# A helical minibinder against a Sphingomonadales toxin

The starting design is an 86-residue helical minibinder that lays its third helix along a toxin from Sphingomonadales.

Target sequence: MSGYELSPAAERDLEDIWDYTFETWSREQANSYIGDLIAMFGRIADSPLLGVDVSYLRDGYRKQRCGAHLIFYKIAATHVAIIRILHARRDVEAVL

Starting design: FFAELAERAYRNARSVVEAAIARAAESGSSSEERNRLISALRRLIERFQEVKRKQENGELSDREAEKEFLRLAFSLQRLASELARQ

Co-folded model of the target and the binder:
Amino acid sequence: MSGYELSPAAERDLEDIWDYTFETWSREQANSYIGDLIAMFGRIADSPLLGVDVSYLRDGYRKQRCGAHLIFYKIAATHVAIIRILHARRDVEAVL
Amino acid sequence: FFAELAERAYRNARSVVEAAIARAAESGSSSEERNRLISALRRLIERFQEVKRKQENGELSDREAEKEFLRLAFSLQRLASELARQ
């Protein structure tokens, strides 16, 4: 049991990251980086308070850094909801 | 890499669909939401099999197949979890 679910937007974010990394570096590096993100989803599910509380941006949101990206999530009743995966230098307020 | 992730999600989705059908038969009730989720999952399950076949046949490049598997892995997981909560 994973304990987390990706929103459709987070699924698309992950796909976009794969495309960018694949085009910029290599398939092996892209797979490794995506693997790191997926492993972090599992860590968040195991310890939901791992990320920093960012309720000031959106009520109930937390964020966790992984590599060059920030994972935005909420703690739901039965799982952790992964909402967005955004590049750390992006204006996250505008895209949340 | 993503083929294995998608395979695990696919197997879980099949199990959840079978359990949901069994529960409906036991209760004798019908639910539009449950039926919609079952139909959606069946389509994704078929798509998984199609992507595997096309990759093996050379109809999809490895890059194209990996992208499809990544998409399928998390869509299957999400919908299966939704169905399990019905």

Along helix 3, the binder's Leu70 and Phe74 meet a nonpolar patch that includes the target's Leu14 and Trp18. Around them, the binder's arginines and Lys67 pair with the target's Glu5, Glu11, Glu15, Asp19 and Glu23. The binder's Phe1 and Phe2 reach the surface from the side.

The structures and all changes in binding described here come from computation, not measurement. Each round mutates the parent sequence, meaning the best design so far, and is compared with it.

## The nonpolar face of helix 3

Round 1 changes the binder's Arg63 to His and Leu70 to Gly. Arg63 lies against the target's Phe22 and forms a salt bridge with Glu23, while Leu70 covers Leu14 and Trp18. Predicted binding is much weaker, and the variant cannot be placed reliably. Lost charge, lost nonpolar surface and a more flexible helix could all contribute.

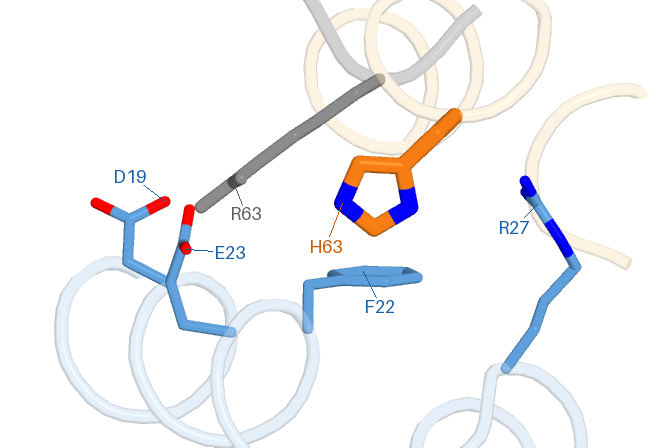
Arg63 to His near the target's Asp19, Phe22, Glu23 and Arg27, with the old side chain gray, the new one orange and target residues blue. The close-ups each come from a single predicted structure, whose polar contacts are dashed; the description keeps to bonds found in a majority of the models.

Round 2 takes the binder's Glu66, which only grazes the target's Trp18, to Gly. The result is a poorer predicted binder. Gly66 stays marginally near Trp18, but farther along, the binder's Ser75 loses its hydrogen bond to Glu11 and Arg78 leaves Pro8. In this parent, glycine may let the helix shift.

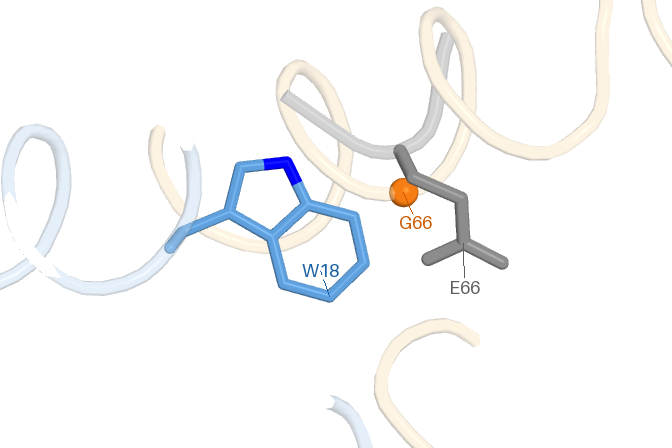
Glu66 to Gly beside the target's Trp18.

In round 3, the binder's Phe74 becomes Leu. The ring sits among the target's Tyr4, Leu6, Glu11, Leu14 and Ile38. This mutation is predicted to weaken binding greatly, and no dependable complex emerges. Leucine is also hydrophobic, so the site probably depends on the ring's size and flat shape.

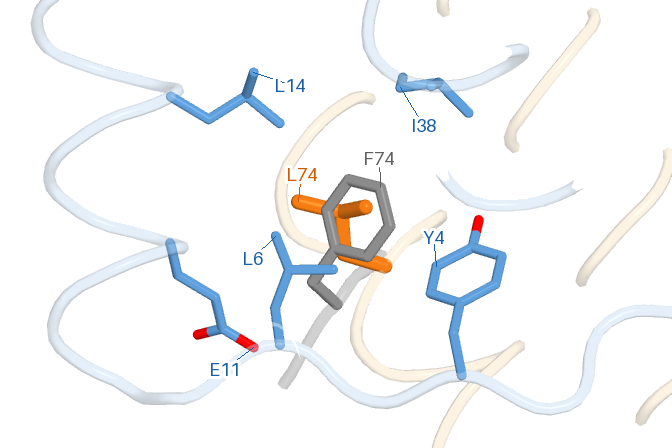
Phe74 to Leu among the target's Tyr4, Leu6, Glu11, Leu14 and Ile38.

Round 4 changes the binder's Phe74 to Met in the same pocket. The variant ranks far lower, with its position unresolved. A flexible nonpolar chain apparently cannot stand in for the rigid ring.

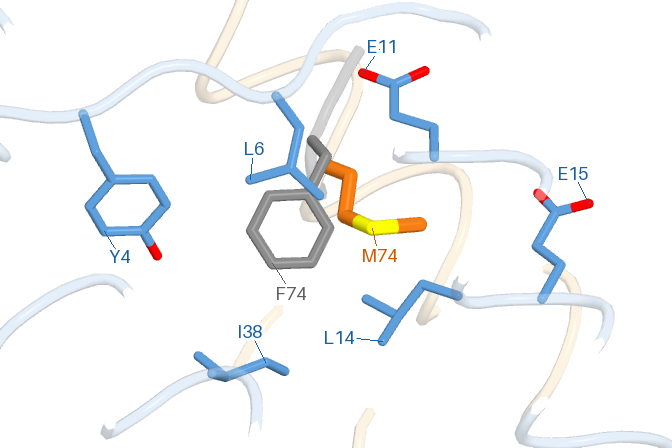
Phe74 to Met with the target's Tyr4, Leu6, Glu11, Leu14, Glu15 and Ile38.

Round 5 combines Glu66 to Gly, at the edge of the target's Trp18, with Phe74 to Leu in the pocket. Predicted binding is much weaker, and the binding mode is uncertain. This agrees with the effect of Leu74 alone.

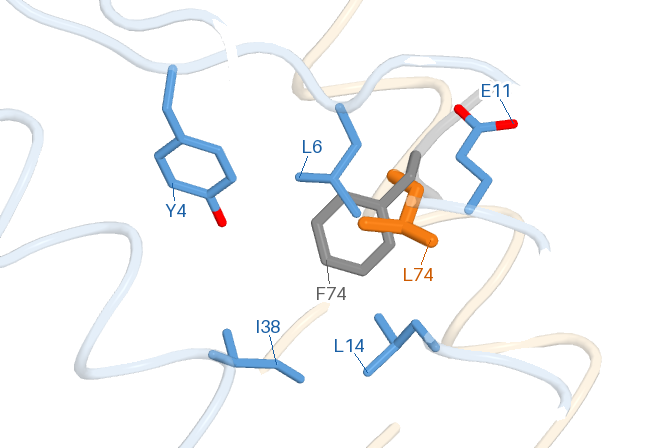
Phe74 to Leu near the target's Tyr4, Leu6, Glu11, Leu14 and Ile38.

## The acidic rim and its neighbors

Round 6 changes the binder's Ser75, hydrogen-bonded to the target's Glu11, to Asn. The variant ranks lower. Asn75 hardly reaches Glu11 and the bond disappears, though that loss need not be the whole explanation.

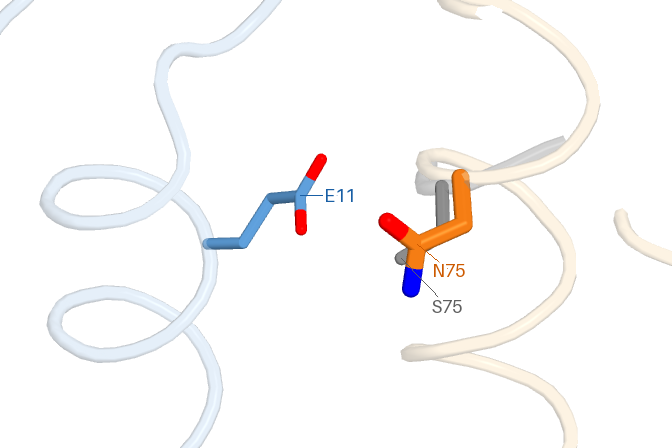
Ser75 to Asn beside the target's Glu11.

Round 7 changes the binder's Arg63 to Val and Leu70 to Met, altering the partners of the target's Phe22 and Glu23 and of Leu14 and Trp18. Together they are predicted to weaken binding. Val63 meets Phe22 and Arg27 but cannot bridge to Glu23, and Met70 trades Leu14 for Glu15. The binder's Phe1 gains Ile38, and its Glu66 bonds to Arg27 and Asn31, but these gains seem not to cover the losses.

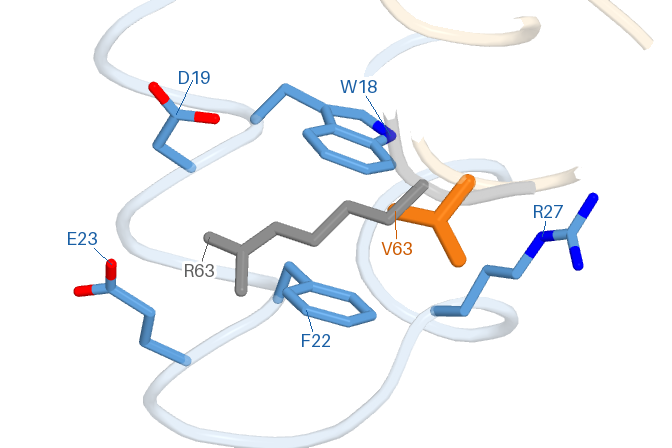
Arg63 to Val near the target's Trp18, Asp19, Phe22, Glu23 and Arg27.

In round 8, the binder's Arg71 goes to Gln and Arg85 to Asn. The arginines form salt bridges with the target's Glu15 and Glu5, respectively. The variant is a much poorer predicted binder, without a trustworthy placement. Removing positive charge opposite an acidic surface is a likely cause, although neither mutation is tested alone.

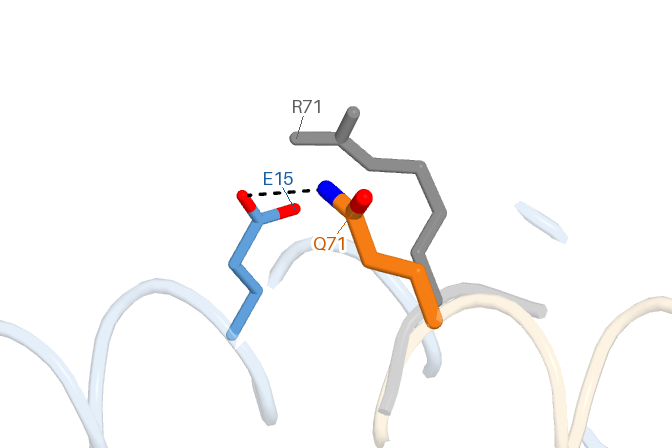
Arg71 to Gln opposite the target's Glu15.

Round 9 changes the binder's Phe2 to Val and Lys67 to Arg. Phe2 rests on the target's Trp18 and Ile34, and Lys67 bridges to Glu15 and Asp19. Predicted binding is weaker. Val2 merely brushes Trp18 and Asn31, and Arg67 holds only Asp19, although the binder's Phe1 gains Ile38 and Glu66 pairs with Arg27. The missing ring may matter, but the two effects cannot be separated.

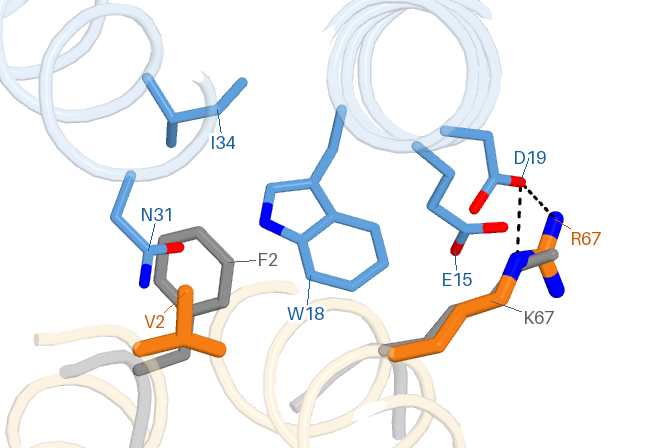
Lys67 to Arg and Phe2 to Val with the target's Glu15, Trp18, Asp19, Asn31 and Ile34.

Round 10 pairs Ser75 to Tyr with Arg85 to Asn, at the binder's links to the target's Glu11 and Glu5. It ranks far lower and yields no reliable arrangement. Tyrosine may crowd the space near Glu11, and asparagine cannot replace a salt bridge.

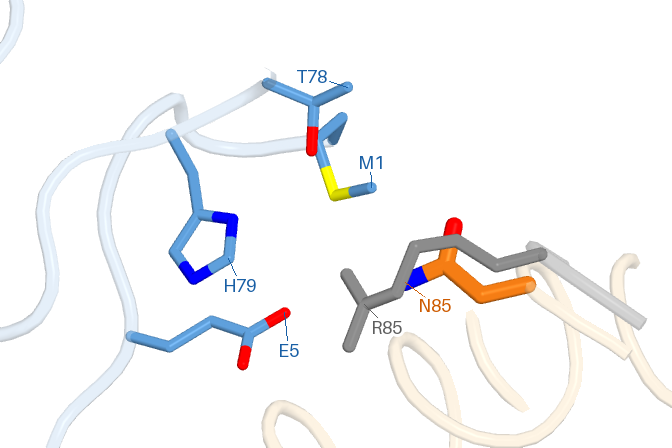
Arg85 to Asn near the target's Met1, Glu5, Thr78 and His79.

## The pocket and its flanks

Round 11 changes the binder's Phe1, which touches the target's Asn31, to His, and the pocket residue Phe74 to Asn. Predicted binding is far weaker, with no settled position for the binder. A small polar amide probably suits the nonpolar pocket badly, while the contribution of His1 is unknown.

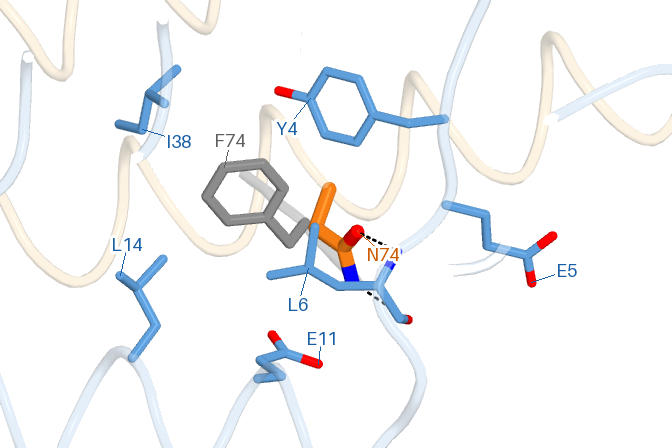
Phe74 to Asn among the target's Tyr4, Glu5, Leu6, Glu11, Leu14 and Ile38.

Round 12 changes the binder's Ser75 to Asp, again at the hydrogen bond to the target's Glu11. Predicted binding is about the same, and the parent sequence is kept. Asp75 puts a negative charge close to Glu11, while the binder's Leu70 gains Glu15 and Arg78 loses Pro8. The contacts do not explain why Asp is tolerated better than Asn, but the serine's bond appears dispensable.

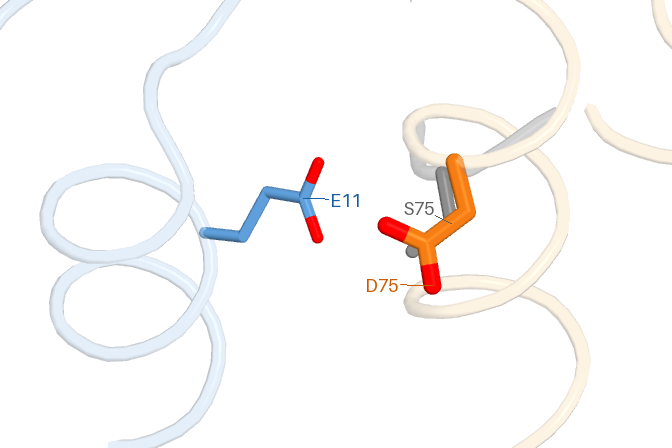
Ser75 to Asp beside the target's Glu11.

In round 13, the binder's Phe74 becomes Gly and Gln77 becomes Glu. Next to the ring's pocket, Gln77 hydrogen-bonds to the target's Ser2 and the backbone of Tyr4. The variant ranks much lower, and its placement is doubtful. Glycine would leave the pocket empty, and glutamate lacks the amide's hydrogen-bond donor.

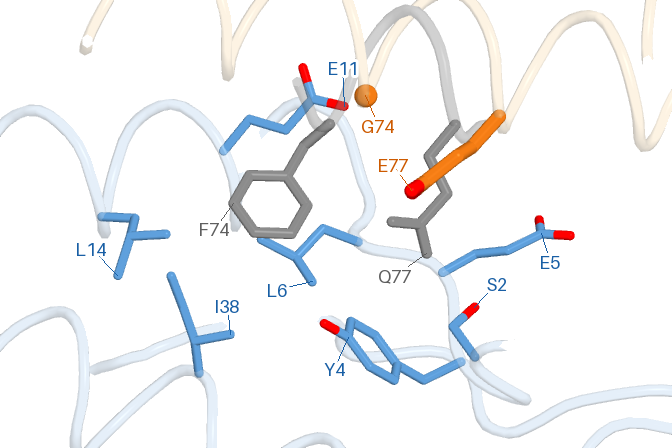
Phe74 to Gly and Gln77 to Glu, laid onto the earlier design's pose, with the target's Ser2, Tyr4, Glu5, Leu6, Glu11, Leu14 and Ile38.

Round 14 changes the binder's Arg63 to Leu and Lys67 to His. Between them, the original residues bridge to the target's Glu15, Asp19 and Glu23. The pair is predicted to weaken binding greatly, leaving no credible complex. Leucine is uncharged and histidine mostly neutral, so these acids probably lose their partners.

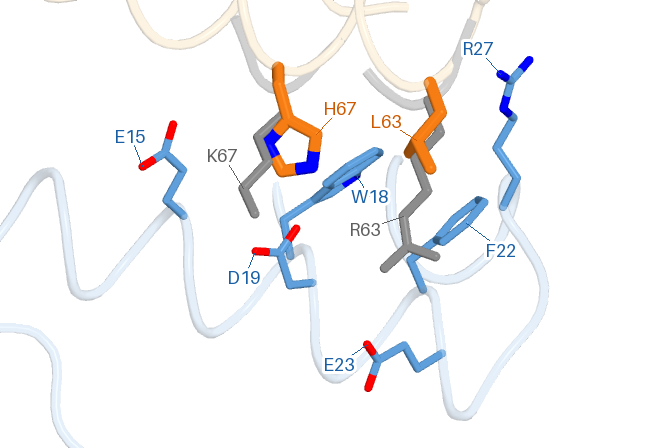
Lys67 to His and Arg63 to Leu with the target's Glu15, Trp18, Asp19, Phe22, Glu23 and Arg27.

Round 15 changes the binder's Phe74 to Tyr in the pocket, and Arg78, which lies on the target's Pro8 and pairs with Glu11, to Trp. This is a far poorer predicted binder that cannot be positioned with confidence. The hydroxyl may be awkward to bury, or the bulky, uncharged tryptophan may be responsible.

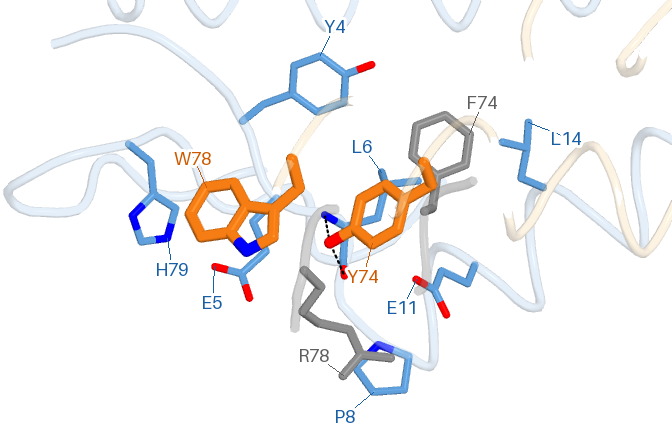
Phe74 to Tyr and Arg78 to Trp near the target's Tyr4, Glu5, Leu6, Pro8, Glu11, Leu14 and His79.

Round 16 takes the binder's Glu66, just within reach of the target's Trp18, to Gln, and Gln77, bonded to Ser2 and Tyr4, to Val. Predicted binding is much weaker and the geometry is unresolved. Valine's side chain cannot hydrogen-bond and is ill suited to helices, though Gln66 may also contribute.

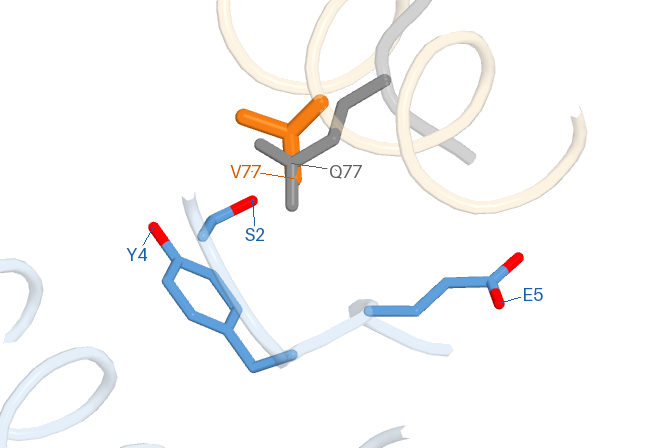
Gln77 to Val near the target's Ser2, Tyr4 and Glu5.

## Helix 3 from Arg27 to the pocket

Round 17 changes the binder's Asp62, which has no lasting target contact, to Glu, and Lys67, partner of the target's Glu15 and Asp19, to Arg. The variant is a better predicted binder and becomes the parent sequence. Glu62 forms a salt bridge with the target's Arg27, plausibly thanks to its extra methylene. Arg67 keeps both bridges and also lies against Trp18. Neither mutation is isolated, and round 9 shows that Arg67 does not guarantee a gain.

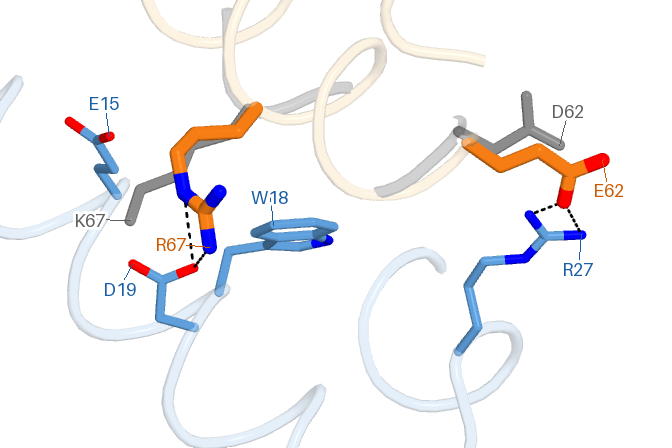
Lys67 to Arg and Asp62 to Glu with the target's Glu15, Trp18, Asp19 and Arg27.

Round 18 changes the binder's Glu66 to Gly. In the current parent, Glu66 rests on the target's Trp18 and hydrogen-bonds to Asn31. Predicted binding is stronger, and the mutation is carried forward. Gly66 scarcely meets Trp18 and Arg67 leaves it, but the binder's Glu62 settles against Phe22 and Arg27, and the backbone of Arg63 hydrogen-bonds to Trp18. Removing the side chain may let this end of the helix sit closer. The same mutation ranks lower in round 2, so its value seems to depend on Glu62, Arg67 or both.

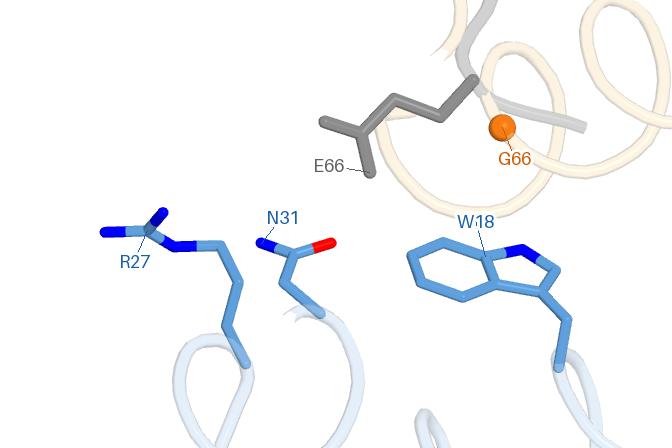
Glu66 to Gly near the target's Trp18, Arg27 and Asn31.

Round 19 changes the binder's Val17, in helix 1 and without steady target contact, to Ile, and the pocket residue Phe74 to Leu. The variant ranks far lower. Ile17 also stays clear of the target, and Leu74 retains only Leu14. The binder's Arg63 and Ser75 lose their hydrogen bonds, Arg67 no longer lies against Glu15, and Glu82 approaches the target's like-charged Glu5. As in round 3, an underfilled pocket is the likely cause.

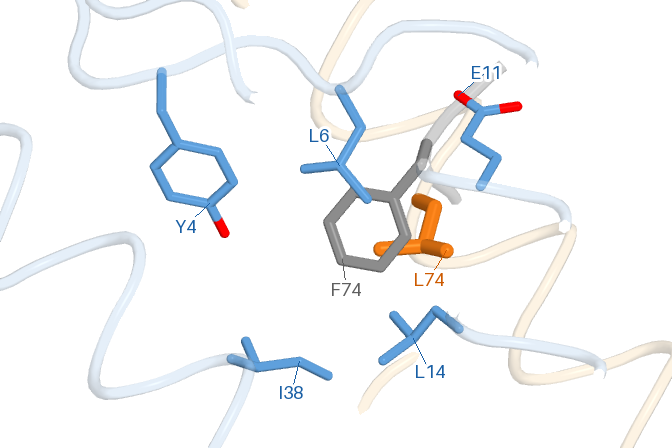
Phe74 to Leu with the target's Tyr4, Leu6, Glu11, Leu14 and Ile38.

## The interface as a whole

The best design comes from round 18 and carries Asp62 to Glu, Glu66 to Gly and Lys67 to Arg. It is a far better predicted binder than the start, with a confidently modelled interface.

Final design: FFAELAERAYRNARSVVEAAIARAAESGSSSEERNRLISALRRLIERFQEVKRKQENGELSEREAGREFLRLAFSLQRLASELARQ

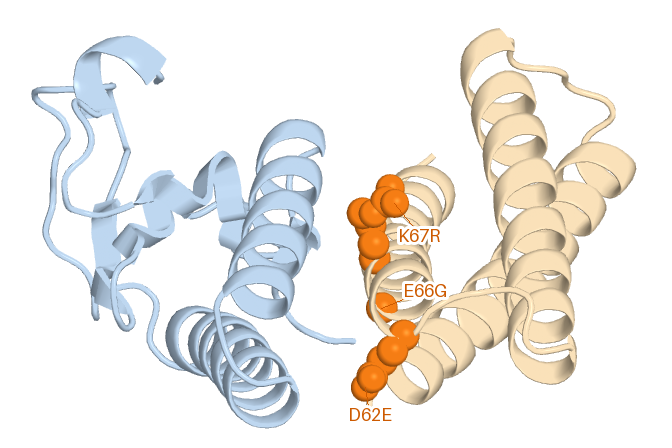
The final complex, with the target pale blue, the binder pale orange and side chains that differ from the start as orange spheres.

The predictions favor phenylalanine at binder position 74, filling the pocket formed by the target's Tyr4, Leu6, Glu11, Leu14 and Ile38. Even Leu and Met substitute poorly. They also favor keeping the binder's Leu70 and Phe2 over the target's Trp18 and Ile34, though that evidence comes from paired mutations.

Around this core, the favored design has long, positive side chains at binder positions 63, 67, 71, 78 and 85, facing the target's acids, and Gln77 to bond with Ser2 and the Tyr4 backbone. The target's Arg27 invites the opposite charge, supplied by the binder's Glu62. Position 75 accepts Ser or Asp better than Asn, and Gly66 is favored only in the design carrying Glu62 and Arg67. The changes to avoid, on these predictions, are replacing the pocket ring, stripping positive charge from the rim and assuming that a mutation acts alike in every parent sequence.